# Antibody recognition of the molybdopterin synthase sulfur carrier subunit

The target is the molybdopterin synthase sulfur carrier subunit from Planctomycetota.

Target sequence: MTVLLFARARDLLGIDRLEIDEAATVGDLRRRLTQLYPKLAGLAAVSAFAVNNEFASDTTPIPANAEVALLPPVSGG

Starting antibody Fv, numbered sequentially along each chain: VH: DVQLQESGPSLVKPSQTLSLTCSVTGDSITDDGWSWIRKFPGNRLEYMGFVFSDRLSLYNPSLKSRISITRDTSKNQYYLDLNSVTTEDTATYYCANYGLEYWGQGTLVTVSA VL: DIVLTQSPATLSVTPGNSVSLSCRASQSIGNRLHWYQQKSHESPRLLIKYASTRLSGIPSRFSGSGSGTDFTLSINSVETEDFGMYFCQQGGDGRITFGGGTKLEIK

Co-folded model of the target and the binder:
Amino acid sequence: MTVLLFARARDLLGIDRLEIDEAATVGDLRRRLTQLYPKLAGLAAVSAFAVNNEFASDTTPIPANAEVALLPPVSGG
Amino acid sequence: DVQLQESGPSLVKPSQTLSLTCSVTGDSITDDGWSWIRKFPGNRLEYMGFVFSDRLSLYNPSLKSRISITRDTSKNQYYLDLNSVTTEDTATYYCANYGLEYWGQGTLVTVSA
Amino acid sequence: DIVLTQSPATLSVTPGNSVSLSCRASQSIGNRLHWYQQKSHESPRLLIKYASTRLSGIPSRFSGSGSGTDFTLSINSVETEDFGMYFCQQGGDGRITFGGGTKLEIK
């Protein structure tokens, strides 16, 4: 799946998207991101996610072909 | 370096669409997400929503049926459209970046018959 | 939605004295609370992010503390330029909300 990166997340990694293997839920994706990208771990722990333009919780399933975005907390950087 | 400026009508009639433009200078709008916030009489602030690059827009659920936030990267602008306004939509409207660190000066929009 | 309750609504102070402004969240938000100042006829200005991190250019007399549900903005030795509105803001679950504000005015 593709995870879109914006704002502080993009700045930390210097890229605007990640290709991640399939994850069943947003919580699974959060754990995978923390493991695969240590620079992102602190931010991923406190960020929200959107799945197909809807705010998601960690229990939200990620459907096939979903667009997923990591949403850093709303506060300037 | 980043500067934001709201523009649009100051008076809108009930049931019409309120349309505002935010012009961004000092950086490309592709480098951040972009928000609209409003302040009602009595100093209450309401976050309206934001747009990211490409096609991700997220809105305050209380406005979801009537709001659209879009952008035009070729003009370095983003837009607010709020449909079916009432007098309760009278407020000062601000554009700001996603992190709410850079704000426009605000524009007062009055909804009145 | 997470409700932020600011108190007091108005705080009258003589320049040189110190004050504390309160923001209480209806549920725990960790440290994801941010403070803004808005003077008359100006846009909001971000002062403190993540409860206690002061932005560059913000005077050291401003400080923030707290976590969970109870947060405080402190201003040591208030100056005449500090009078205005102060708002807290959160967005930890993606739904951004602001407190009702505290007006800091000269006594």

Every structure and outcome here is a computed view of the interface, with no laboratory measurement behind it.

## Variant 1

The replacements are heavy L58T, light Y50W and light D93N. Heavy L58 lies against target A50, N53, E54, F55 and L71, light Y50 meets target P73, and light D93 grazes the surface.

The combination is predicted to diminish binding, so the starting design remains the parent sequence. The complex cannot be placed reliably, though shrinking the well-packed leucine is a plausible cause.

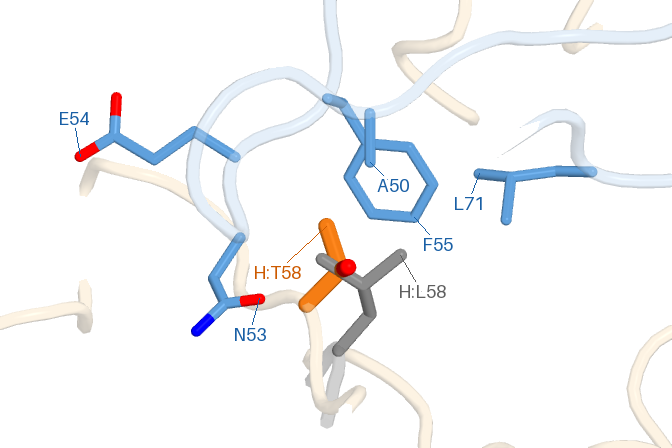
Heavy L58T near target A50, N53, E54, F55 and L71, with the old side chain gray, the new one orange and the target blue. Each close-up shows one of several predicted models, with close polar atoms joined by dashes; the discussion ignores those that don't recur across predictions.

## Variant 2

Heavy G99Y accompanies light G91T. The heavy glycine, in CDR-H3, forms a backbone hydrogen bond with target G76; the light one has no lasting contact.

This pair is predicted to boost binding and becomes the parent sequence. Heavy Y99 covers target A7, V74, G76 and G77 and hydrogen-bonds to the target R8 backbone, while light T91 meets target V74. Heavy D32 also gains a salt bridge to target R10. The new side chains probably fill space around the target's C-terminal tail.

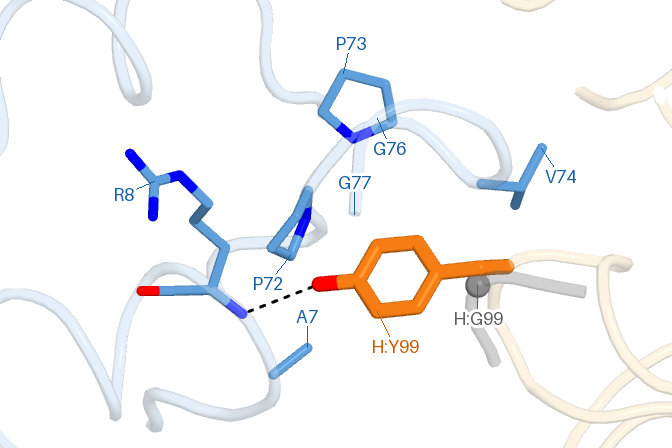
Heavy G99Y beside target A7, R8 and P72 to V74, G76 and G77.

## Variant 3

Heavy S53D puts a negative charge on a CDR-H2 position with no consistent target contact.

Predicted binding is essentially unchanged, and the parent sequence stays. The aspartate rests on target F6 and pairs with target R10, but heavy D32 loses its bridge to that arginine. One ion pair may simply substitute for another.

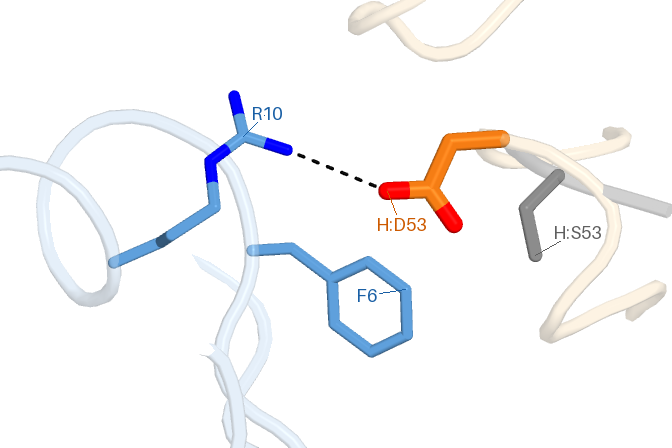
Heavy S53D with target F6 and R10, the old binder overlaid on the new pose.

## Variant 4

Heavy L58F, Y98V and Y99K arrive together. The leucine covers the patch around target F55, while both tyrosines contact target V74 and hydrogen-bond to the target backbone.

These replacements are predicted to diminish binding sharply and are dropped. No dependable pose emerges. Removing both rings likely strips support from the tail, although the bulkier heavy F58 could contribute.

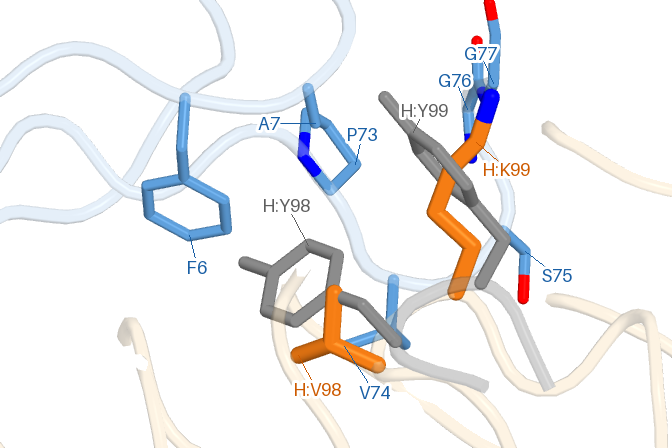
Heavy Y98V and Y99K overlaid on the parent's pose, near target F6, A7 and P73 to G77.

## Variant 5

Heavy R55G removes a CDR-H2 side chain from a residue whose backbone hydrogen-bonds to target N53.

The replacement is predicted to diminish binding and is not kept. Glycine holds no regular contact, and the bridge from heavy D32 to target R10 disappears. Lost positive charge or a looser loop may be responsible.

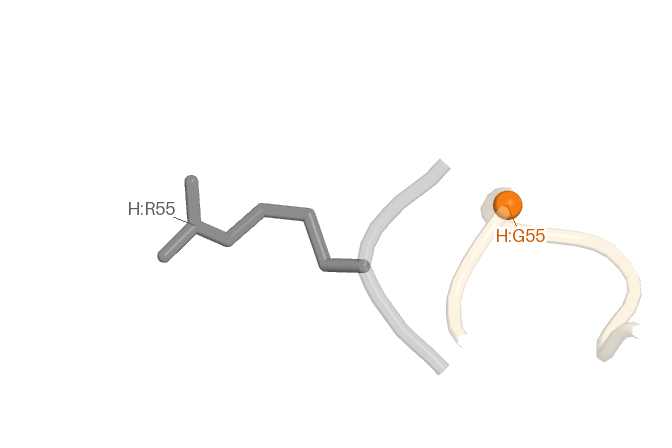
Heavy R55G, with the old binder overlaid on the new pose and no target residue near enough to draw.

## Variant 6

This variant combines heavy S57G, L58I and Y99W. The serine brushes target N53, the leucine covers target A50 and N53 to F55, and the tyrosine links the tail to target A7 and R8.

The trio is predicted to diminish binding, leaving the parent sequence in place. Heavy G57 gains a backbone hydrogen bond to target N53, but heavy I58 misses target E54, and heavy W99 meets only target V74 and S75. Tryptophan may fit the tail less well than tyrosine, though nothing isolates its effect.

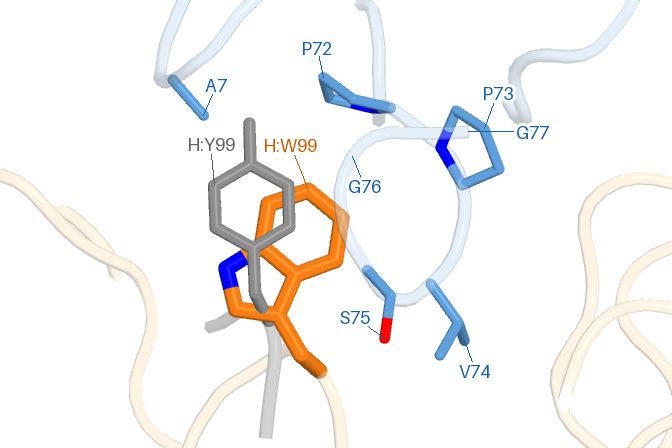
Heavy Y99W near target A7 and P72 to G77.

## Variant 7

Heavy D31Q and S57Y join light Q89Y. Heavy D31 hydrogen-bonds through its backbone to target R10, heavy S57 skims target N53, and light Q89 hydrogen-bonds to target S75.

The set is predicted to diminish binding and is discarded. Heavy Y57 settles against target N53, but the other two positions lose their hydrogen bonds, and heavy D32 releases target R10. The added packing apparently cannot repay these polar losses.

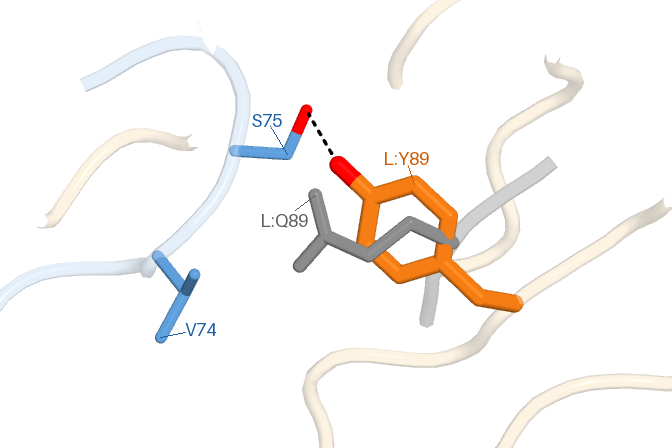
Light Q89Y beside target V74 and S75.

## Variant 8

Heavy R55K exchanges one long cation for another at the residue whose backbone bonds to target N53.

The prediction shows no appreciable change in binding, so arginine stays. Lysine lacks that bond and sits near the like-charged target R17. Its tolerance, in contrast to glycine, suggests that length or charge matters more than the bond.

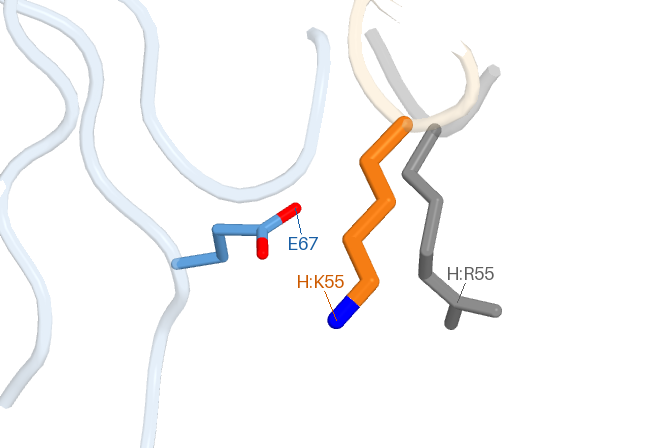
Heavy R55K near target E67.

## Variant 9

Three valines enter through heavy E101V, light G92V and light I96V. Of the old residues, only light I96 has a persistent contact, with target V74.

Together they are predicted to boost binding, making this the parent sequence. Light V96 keeps that contact, heavy V101 grazes target G76, and light V92 has no regular partner. Heavy Y99 gains a backbone hydrogen bond to target S75, light D93 meets target S57, and heavy D31 takes over the target R10 bridge from heavy D32. The valines' own contacts explain little, so the benefit may be indirect.

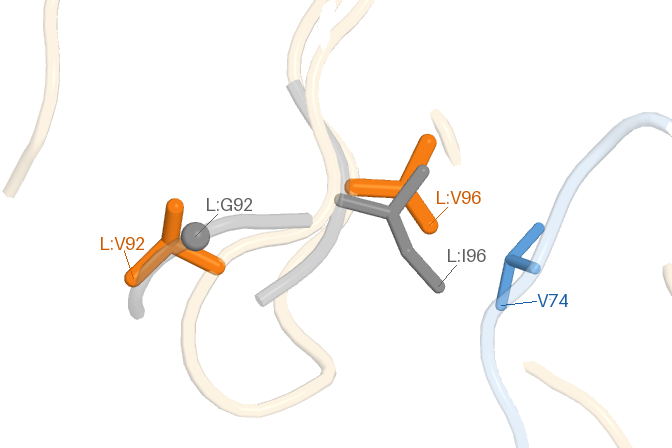
Light I96V and G92V near target V74.

## Variant 10

Heavy R55W is paired with light D93Q. The arginine now bridges to target E67 and bonds to target N53, close to target R17; the aspartate touches target S57.

The pair is predicted to diminish binding and is set aside. Tryptophan lies against target L4 and E67, while glutamine only skims the surface. The heavy D31 bridge to target R10 also goes. Ring packing seems a poor exchange for these polar interactions.

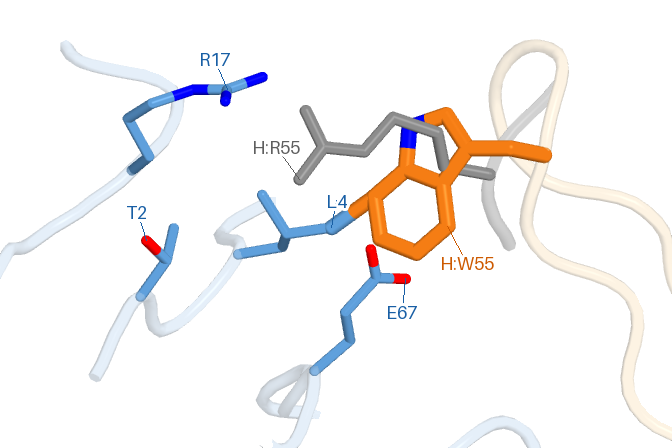
Heavy R55W among target T2, L4, R17 and E67.

## Variant 11

Heavy Y99G and light T91G restore the starting glycines. The tyrosine touches target A7 and G77 and bonds to the backbone of target R8, S75 and G76; the threonine meets target V74.

Reverting is predicted to diminish binding, so both side chains stay. The glycines make only glancing contact, and light K49 loses its hydrogen bond to target G76. This again suggests that the pair helps enclose the tail, without separating their shares.

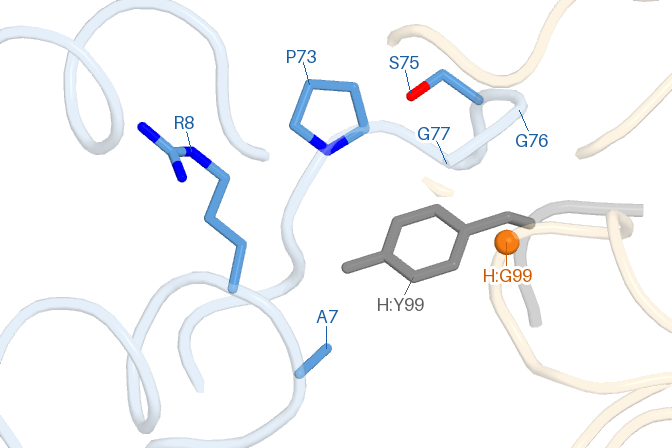
Heavy Y99G near target A7, R8, P73 and S75 to G77.

## Variant 12

Heavy S53D is tried on the parent sequence carrying the three valines. The serine still has no stable partner.

Here it is predicted to boost binding greatly, and it is carried forward. Aspartate again meets target F6 and bridges to target R10. Heavy F50 shifts from target F6 to F55, heavy F52 gains target P72, and heavy R55 trades its bonds to target N53 and E67 for the target L5 backbone. Unlike in variant 3, there is no heavy D32 bridge to displace, which may partly explain why the same replacement has a different value.

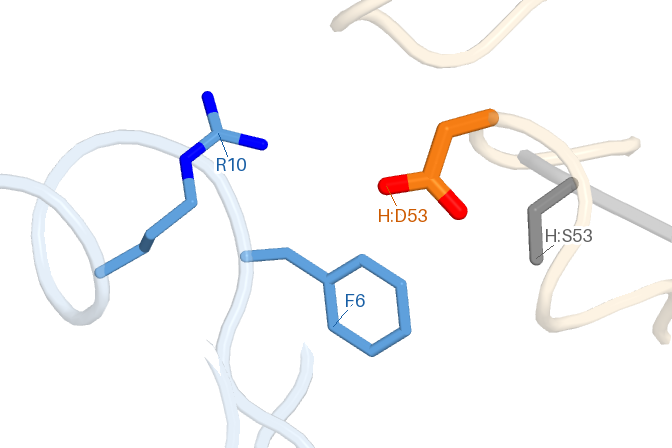
Heavy S53D against target F6 and R10, the old binder overlaid on the new pose.

## Variant 13

Heavy R55T and L100Y come with light Y50F. The arginine touches target F6 and bonds to the backbone of target L5 and D16. The leucine meets target V74, and the tyrosine grazes the tail.

This combination is predicted to diminish binding severely and is not adopted. Heavy Y100 retains target V74 and light F50 packs against target P73 and S75, but heavy T55 scarcely reaches the surface. Heavy D53 also leaves target F6. Threonine is probably too short, though the other replacements may share the cost.

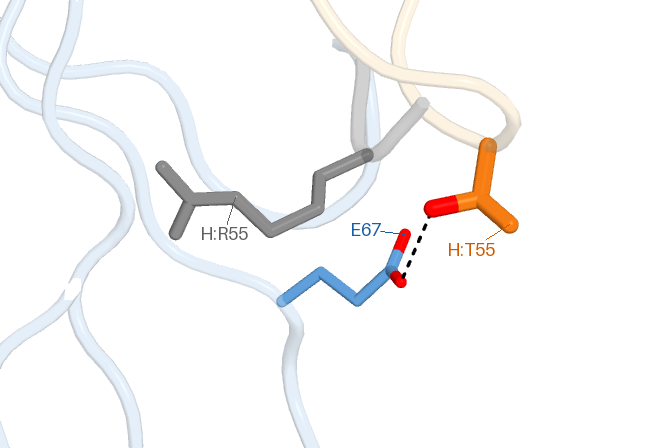
Heavy R55T near target E67, the old binder overlaid on the new pose.

## Variant 14

Heavy Y98E and Y99G replace neighboring rings. The first contacts target P72 and V74 and bonds to the proline's backbone; the second runs along the tail, with backbone bonds to target S75 and G76.

A large loss of binding is predicted, and the parent sequence stands. Both new residues make only faint contact, and heavy L100 loses target V74. As in variant 4, the tail appears to need aromatic support.

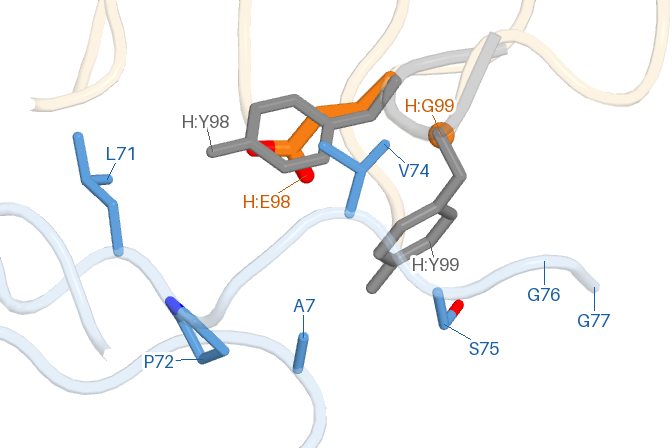
Heavy Y98E and Y99G near target A7, L71, P72 and V74 to G77.

## Variant 15

The replacements are heavy F52V, R55F and L100Y. The phenylalanine spans target F6 and P72, the arginine bonds to the target L5 and D16 backbone, and the leucine meets target V74.

They are predicted to diminish binding markedly and are dropped. Heavy V52 keeps only target F6, heavy F55 hardly engages, and heavy Y100 still meets target V74. Heavy D53 loses both target F6 and its target R10 bridge, suggesting that CDR-H2 works as a unit.

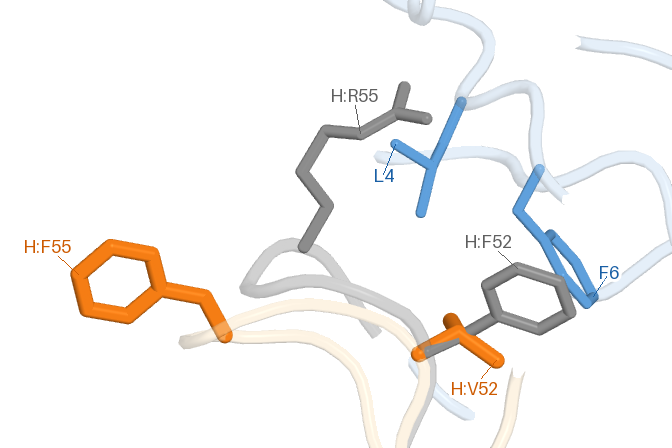
Heavy F52V and R55F near target L4 and F6, the old binder overlaid on the new pose.

## What the target asks of a binder

Variant 12 is the best design overall, with a confidently modelled interface and predicted binding far above the start. It carries heavy S53D, G99Y and E101V with light G91T, G92V and I96V.

Final sequence: VH: DVQLQESGPSLVKPSQTLSLTCSVTGDSITDDGWSWIRKFPGNRLEYMGFVFDDRLSLYNPSLKSRISITRDTSKNQYYLDLNSVTTEDTATYYCANYYLVYWGQGTLVTVSA VL: DIVLTQSPATLSVTPGNSVSLSCRASQSIGNRLHWYQQKSHESPRLLIKYASTRLSGIPSRFSGSGSGTDFTLSINSVETEDFGMYFCQQTVDGRVTFGGGTKLEIK

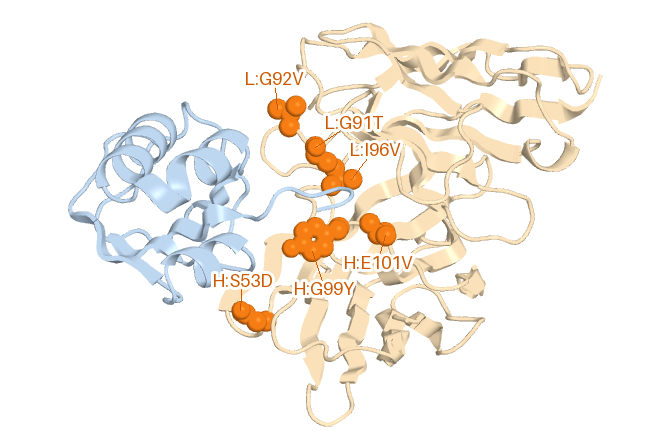
The final complex, with the target pale blue, the binder pale orange and side chains that differ from the start as orange spheres.

The predictions favor enclosing the target's tail, P72 to G77. Tyrosines at heavy 98 and 99 supply packing and hydrogen bonds, heavy L100 and light T91 flank target V74, and light Q89 and K49 bond to target S75 and G76.

They also favor hydrophobic cover from heavy F52 and L56 on target F6, and from heavy F50 and L58 on target F55, with heavy K64 pairing with target E54. An aspartate at heavy 53 suits target R10, although its benefit depends on the surrounding sequence. Heavy 55 does best with a long, flexible cation.

The changes to avoid are loss of the CDR-H3 tyrosines, small or aromatic residues at heavy 55, and added bulk that sacrifices hydrogen bonds. Most of these were tried alongside other replacements, so their individual costs remain uncertain.